# Editing a minibinder against a Liberibacter lysozyme

The target is a lysozyme from Candidatus Liberibacter solanacearum, possibly a single domain of the protein. Its binding site is almost entirely helical and mixes hydrophobic side chains with charged ones.

Target sequence: MAITEQQADDLLKRDISKCLSQVFTVSPILIHAGENRISAIGDFVFNLGIGRYRASTLRKCVDAEDWKSASHECKRWVFAGGKKLKGLVARREIEAELLLEN

Starting minibinder, 88 residues: SRTPAEEKLARRLLKEIAKDMKELQKARKKLEAAKGDAKKMHKYLRQIQRLTWAIVAKYVAIGMQPPPEFDTIYKMIDKAVGELFELQ

Computed backbone of the complex, before any changes:
């Protein structure tokens, strides 16, 4: 039985606990960074994947607790397939604001 | 097996989850009422995102899974982000 795109999407969304556990493994500093910053990176990783986060300049900024640079780096992640997507822009802006508020 | 201190922490976090769930429900209702008002929609989307991940973090901390209905919150957020963007 092949799973549908909707079924695959539903399964990914059910893994939010695993996503956050992966985030805390990669960037343990976030455990104590406050709910706003945790939510920003959790949302980023859930949408874009732990692999991209782990390899990113964003992760380096987070690990250095440089929230201003983290906010800037977060906003750069607005492309899919070479195209700037309006939904990604809006999502990154909410994440970037949360990175600055704690 | 949990120690008495771990059990006390779990009970405290479950109470906080219940409070956050109530606030999340309120924020979702406010977002629906704010349809067409980009500034209010933005405010409530931020609150919904923060509460969603705060609840998840608390479940992770006590080794529990959030309820399955919780996963559909992302569909609501995606729809509302799309609507917010179209207002601008």
């Amino acid at each position: 039985m092949a799973i549908t795109e909707q079924q695959a999407d539903d399964l990914l969304k059910r893994d939010i606990s695993k996503c956050l556990s992966q985030v805390f493994t990669v960037s343990p500093i976030l455990i104590h960074a406050g709910e706003n910053r945790i939510s920003a990176i959790g949302d980023f990783v859930f949408n874009l994947g732990i692999g991209r986060y782990r390899a990113s300049t964003l992760r380096k900024c987070v690990d250095a607790e440089d929230w201003k640079s983290a906010s800037h780096e977060c906003k750069r992640w607005v492309f899919a397939g070479g195209k700037k997507l309006k939904g990604l822009v809006a999502r990154r802006e909410i994440e970037a604001e949360l990175l600055l508020e704690n | 097996s949990r120690t008495p201190a771990e059990e006390k922490l779990a009970r405290r976090l479950l109470k906080e989850i219940a409070k956050d769930m109530k606030e999340l429900q309120k924020a979702r209702k406010k977002l629906e009422a704010a349809k067409g008002d980009a500034k209010k929609m933005h405010k409530y989307l931020r609150q919904i995102q923060r509460l969603t991940w705060a609840i998840v973090a608390k479940y992770v901390a006590i080794g529990m899974q959030p309820p399955p209905e919780f996963d559909t919150i992302y569909k609501m957020i995606d729809k509302a982000v799309g609507e917010l963007f179209e207002l601008q």

The binder engages mainly through helices 2 and 3. Each round edits the parent sequence, meaning the best design so far, and is compared with it. All structures and effects on binding here are computed predictions, not measurements.

## Round 1: Q49I

Basically, Q49I pushes predicted binding sharply upward. On helix 2, glutamine hydrogen-bonds to the backbone of target S39 and rests against target D43 and L98. Isoleucine gives up that bond, keeps D43 and meets target I94, while binder R50 gains a backbone hydrogen bond to S39. A hydrophobic side chain probably suits the surface around I94 better than an amide does. Q49I joins the parent sequence.

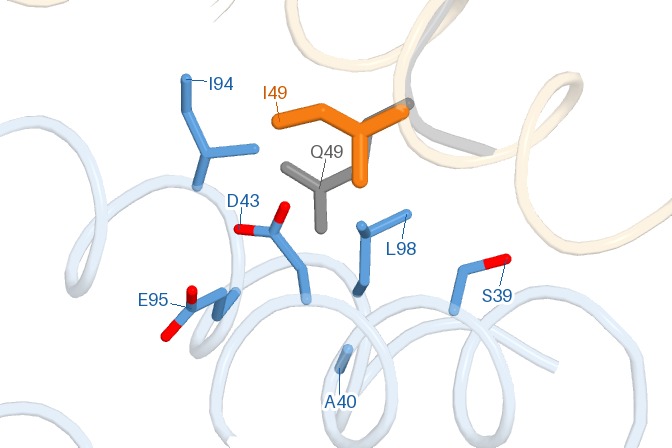
Q49I near target S39, D43, I94 and L98, with the old side chain gray, the new one orange and target residues blue. These views use one predicted model apiece and draw its polar contacts as dashes; the discussion ignores those that don't recur across predictions.

## Round 2: V60T

Note on V60T: predicted binding stays put. Valine on helix 2 sits against target S17, whereas the similarly sized but polar threonine only grazes target S17, L20 and S21. Valine stays.

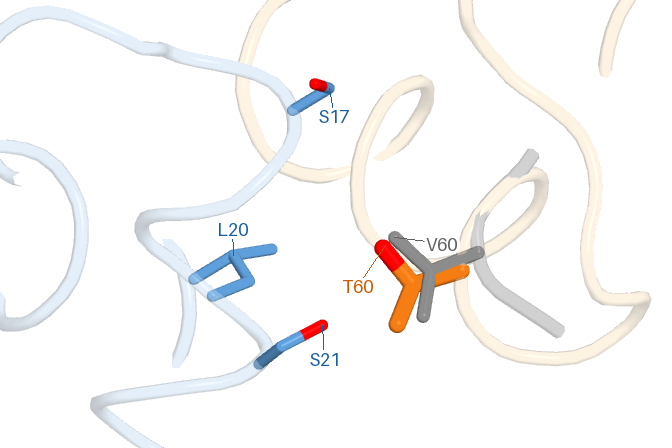
V60T beside target S17, L20 and S21.

## Round 3: Q65Y

If Q65Y is tested, it is expected to come out level with the parent sequence. This loop glutamine skims target S17, and tyrosine makes fuller contact to no evident benefit. The edit is dropped.

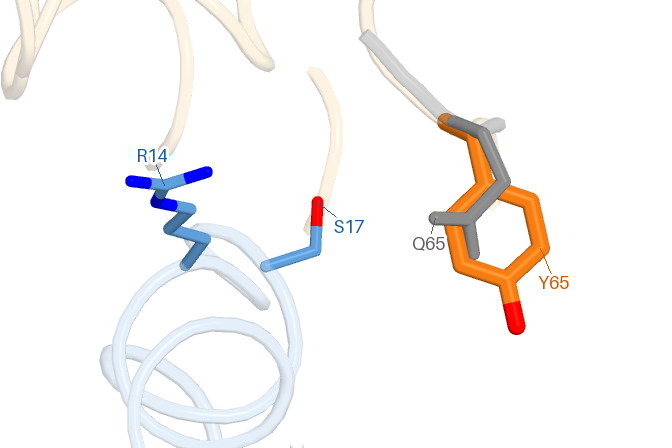
Q65Y with target R14 and S17.

## Round 4: R46K/Y74I

So here's the deal with R46K/Y74I: it is predicted to bind the target better. On helix 2, lysine preserves arginine's salt bridges to target E97 and E101 and its packing against target I94 and L98. On helix 3, tyrosine touches target I16 and F46, while the smaller isoleucine keeps F46 in this model. This round alone cannot divide the credit, and both edits carry forward.

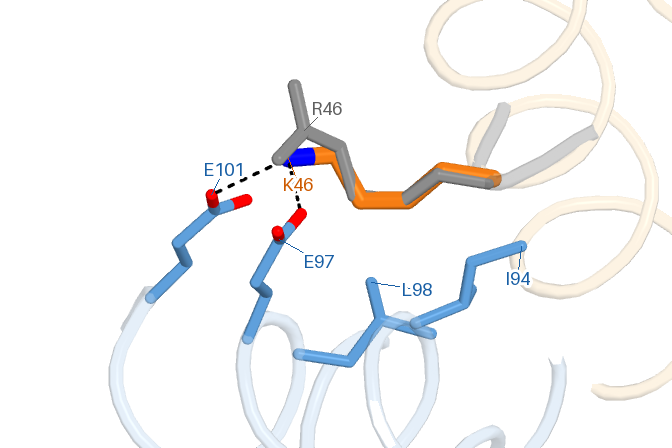
R46K among target I94, E97, L98 and E101.

## Round 5: D71Y

It would seem that D71Y leaves predicted affinity where it was. Aspartate on helix 3 only brushes target K13 and I16. Tyrosine reaches target L12, and binder Q65 gains a hydrogen bond to target S17, yet the added contacts bring no advantage. D71 stays.

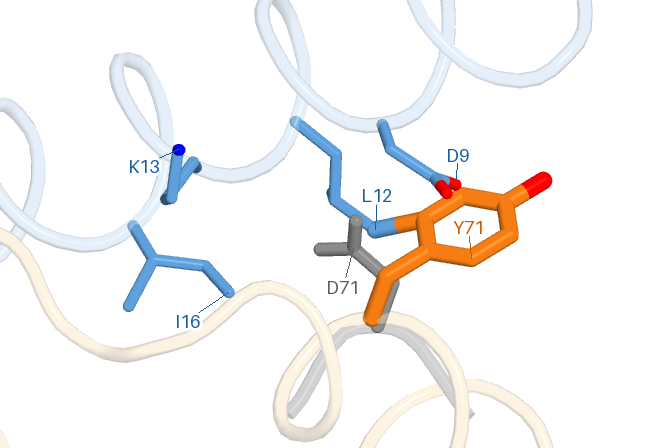
D71Y near target D9, L12, K13 and I16.

## Round 6: D71E

If D71E is introduced, the computed verdict for binding is no real change. The longer glutamate reaches target D9, L12 and K13, but repulsion from the equally negative D9 may offset that packing. It is not kept.

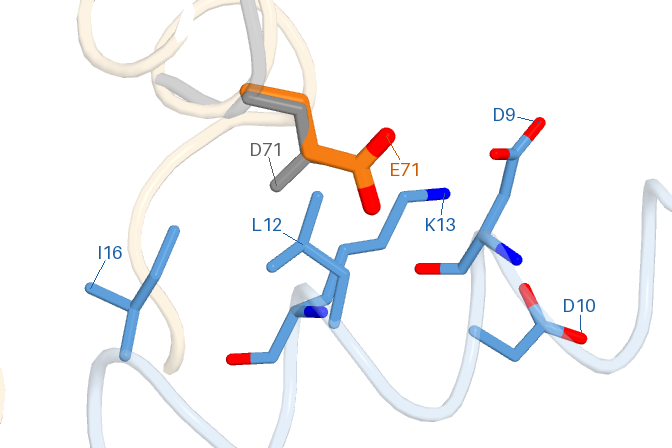
D71E with target D9, L12, K13 and I16.

## Round 7: F85G

Basically, F85G pushes modelled binding upward. Phenylalanine on helix 3 lies against target K86 and V89, while glycine hardly meets the target. Elsewhere, binder H42 gains contact with target I94 as binder L45 loses it. Removing the bulky ring may let the helices settle better, though the contacts do not establish this. F85G enters the parent sequence.

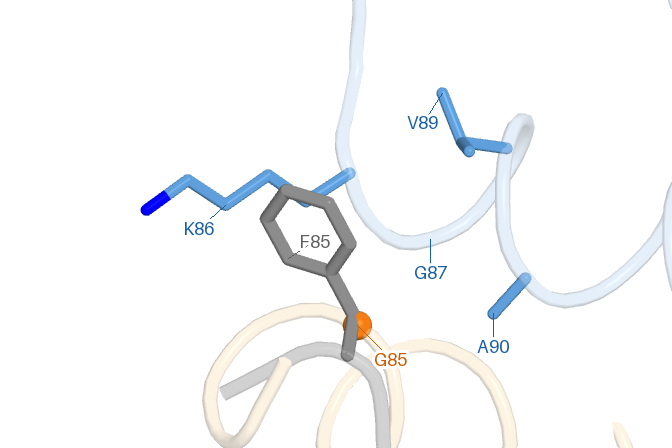
F85G beside target K86, G87, V89 and A90.

## Round 8: D71H

Note on D71H: computed binding holds steady. In the current parent sequence, aspartate already leans on target L12, and histidine simply does the same. Aspartate remains.

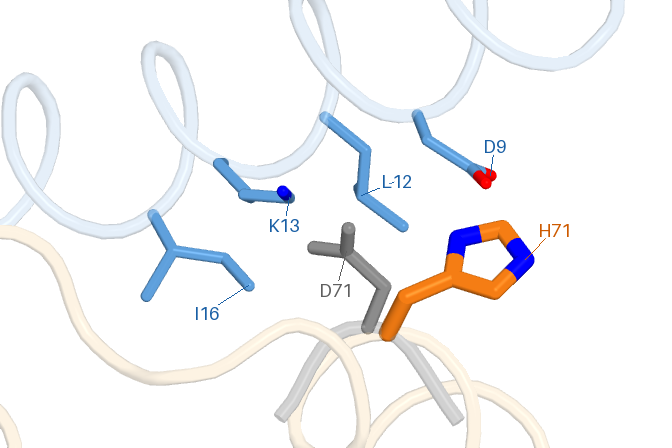
D71H near target D9, L12, K13 and I16.

## Round 9: I49V/G85Y

If I49V/G85Y is tested, it is predicted to fall behind the parent sequence. Valine retains target D43 and I94 and adds L98, while tyrosine puts a ring back against target K86. Binder H42 and L84 lose their packing against target I94 and A90, respectively. Renewed bulk at binder position 85 is a plausible cause, but the shorter valine could also contribute. Neither edit is kept.

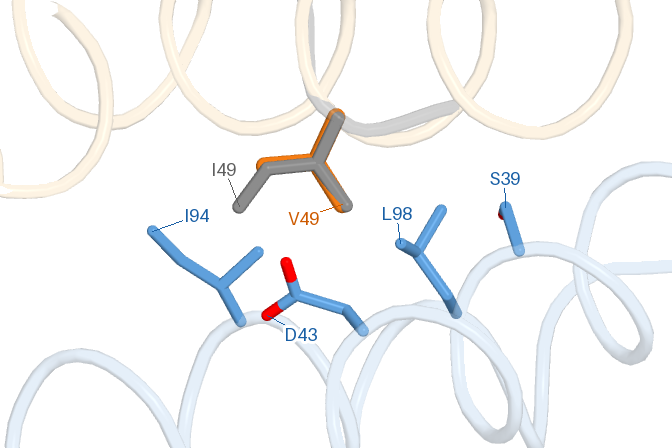
I49V among target S39, D43, I94 and L98.

## Round 10: Q88M

Here's the deal with Q88M: its predicted binding is about the same. The binder's last residue goes from skimming target K86 and A90 to resting on A90, a contact perhaps too peripheral to matter. Glutamine stays.

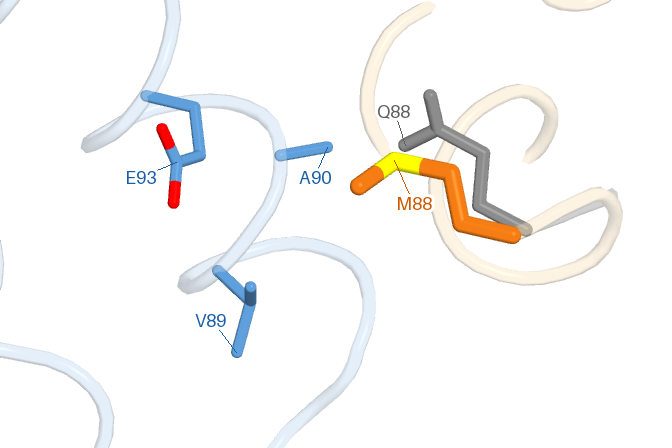
Q88M beside target V89, A90 and E93.

## Round 11: P66L

It would seem that P66L leaves modelled affinity essentially unchanged. Proline and leucine both offer target I16 a nonpolar surface from this loop position. The parent sequence keeps proline.

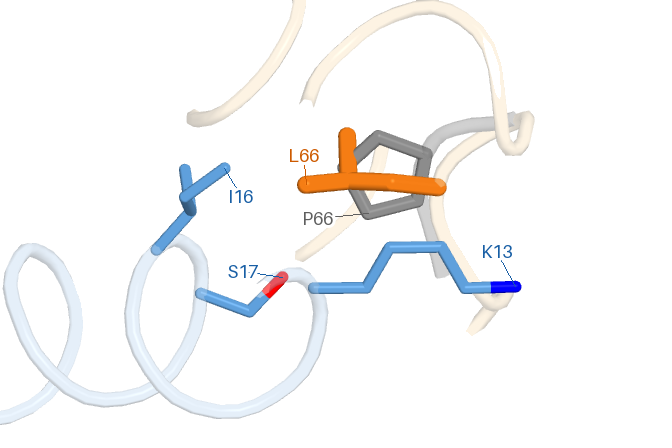
P66L with target K13, I16 and S17.

## Round 12: E86Q

If E86Q is introduced, expect no real change in predicted binding. Both side chains on helix 3 make only glancing contact with target K86, so the negative charge appears dispensable. The edit is set aside.

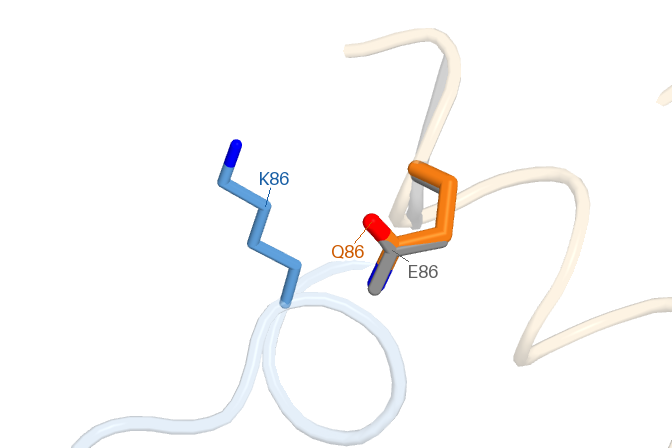
Binder E86Q near target K86.

## Round 13: E86W

Basically, E86W pushes predicted binding nowhere. Even the large tryptophan makes no more contact with target K86 than glutamate does, suggesting that this position lies at the margin of the interface. Binder E86 stays.

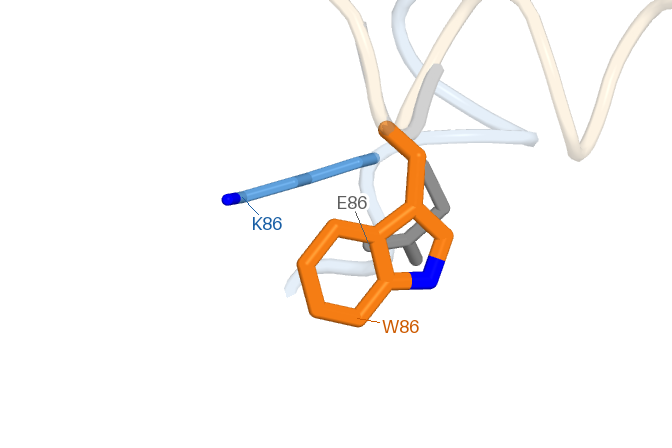
Binder E86W near target K86.

## Round 14: R50A

Note on R50A: modelled binding stays put. Alanine on helix 2 loses arginine's salt bridge to target E35, but still touches target L98 and makes a backbone hydrogen bond to target S39. Binder W53 also picks up target C19. These changes may cancel, or the salt bridge may be worth little. R50 remains.

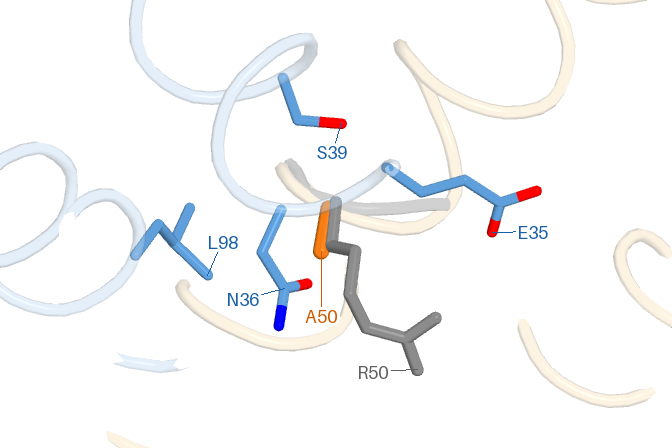
R50A among target E35, N36, S39 and L98.

## Round 15: Q65P/F70M

If Q65P/F70M is tested, it is expected to tie with the parent sequence. Proline removes the loop's hydrogen bond to target S17, while methionine on helix 3 grazes target I16 just as phenylalanine does. The hydrogen bond seems inessential, and neither edit carries forward.

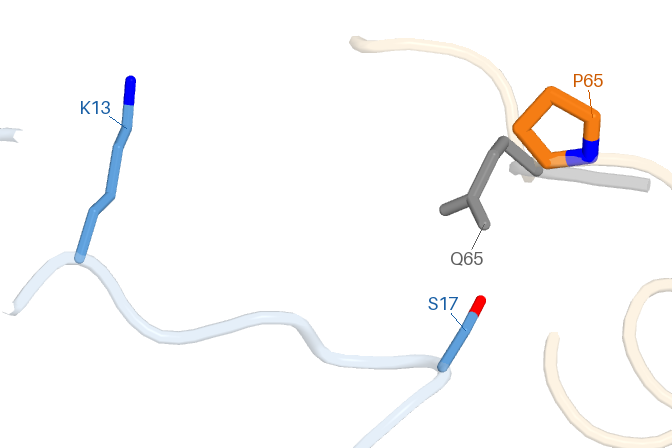
Q65P near target K13 and S17.

## Round 16: V56I/D78V

So here's the deal with V56I/D78V: it is modelled to bind about as well as the parent sequence. Isoleucine on helix 2 covers target I16 and L20, as valine does. On helix 3, D78V removes the salt bridge to target R91. Either both edits matter little or their effects balance, and the pair is dropped.

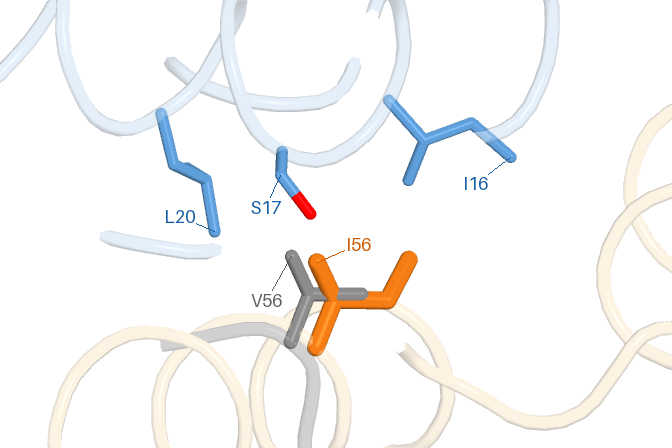
V56I beside target I16, S17 and L20.

## Round 17: K46R

It would seem that K46R leaves computed affinity where it was. Both positive side chains pair with target E97 and E101 and lie along target I94 and L98. This neutral reversal points to Y74I as the likely source of the gain in round 4, perhaps because a compact hydrophobic residue fits better beside target F46. K46 stays.

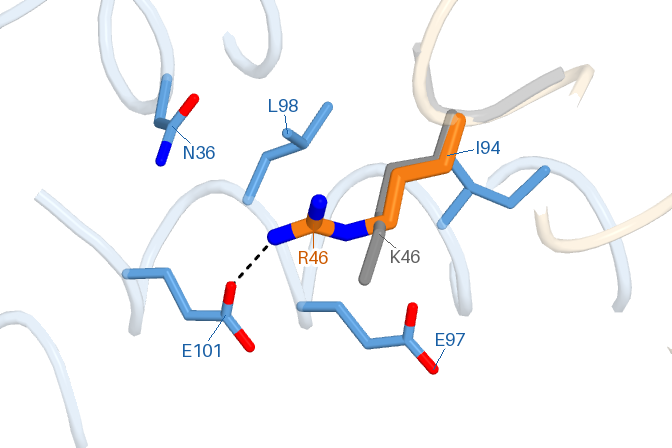
K46R among target I94, E97, L98 and E101.

## Round 18: G85S

If G85S is introduced, the predicted verdict for binding is no change. Serine makes firmer contact with target K86 than glycine does, while binder L84 loses target A90. Tolerance of serine fits the idea that this position prefers small residues. Glycine is retained.

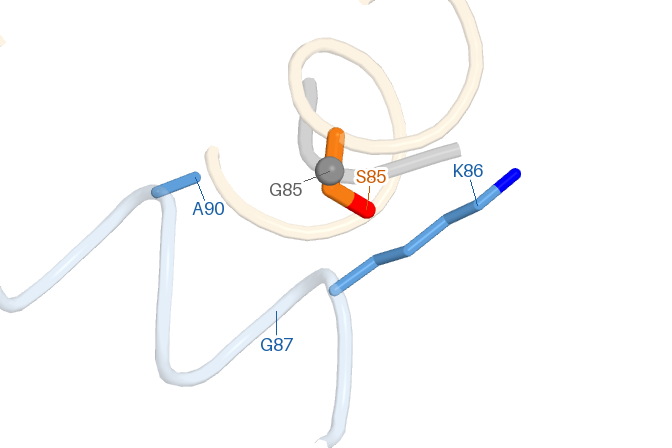
G85S beside target K86, G87 and A90.

## Round 19: D71G/K75R

Basically, D71G/K75R moves predicted binding neither up nor down. On helix 3, glycine largely releases target L12. Arginine, replacing a lysine with no lasting target contact, takes over L12 and forms salt bridges to target E5 and D9. Exposed charge pairs often gain little because water competes for them, which may apply here. Neither edit is kept.

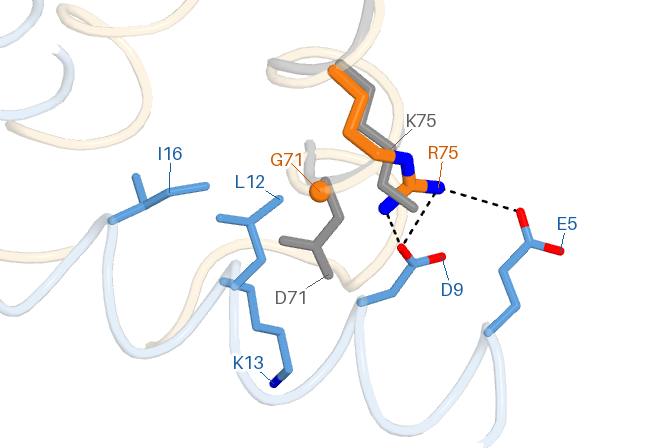
D71G/K75R with target E5, D9, L12, K13 and I16.

## The resulting design

The best design carries R46K/Q49I/Y74I/F85G. It is predicted to bind far better than the start, and its interface is modelled with confidence.

Final sequence: SRTPAEEKLARRLLKEIAKDMKELQKARKKLEAAKGDAKKMHKYLKQIIRLTWAIVAKYVAIGMQPPPEFDTIIKMIDKAVGELGELQ

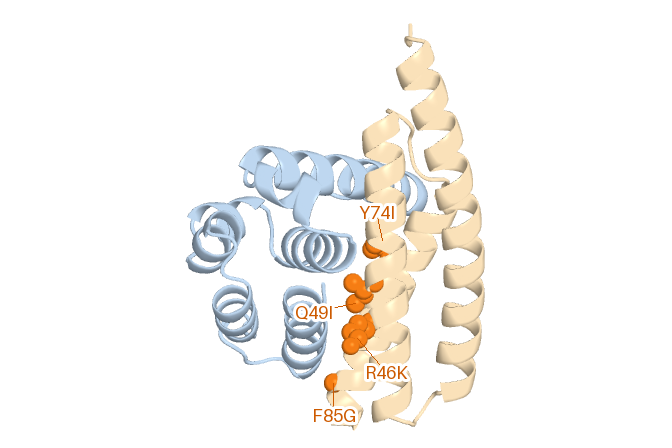
The final complex, with the target pale blue, the binder pale orange and side chains that differ from the start as orange spheres.

## What this target wants from a binder

The predictions favor a hydrophobic center on helices 2 and 3. The clearest preference is isoleucine at binder position 49, against target D43 and I94, followed by the inferred benefit of isoleucine at 74, against target I16 and F46. Binder W53 spans target I16, L20, S39, G42, D43 and F46, with binder V56 alongside. It looks like an anchor, although no edit tests it.

Around that center, either lysine or arginine at binder position 46 suits target E97 and E101. Binder position 85 does best with a small residue, glycine or serine.

The predictions argue against glutamine at binder position 49, a bulky ring at 85 and probably tyrosine at 74. They offer little reward for the substitutions tried at 60, 65, 66, 71, 86 and 88, so fit at a few positions appears to matter more than extra contacts around the rim.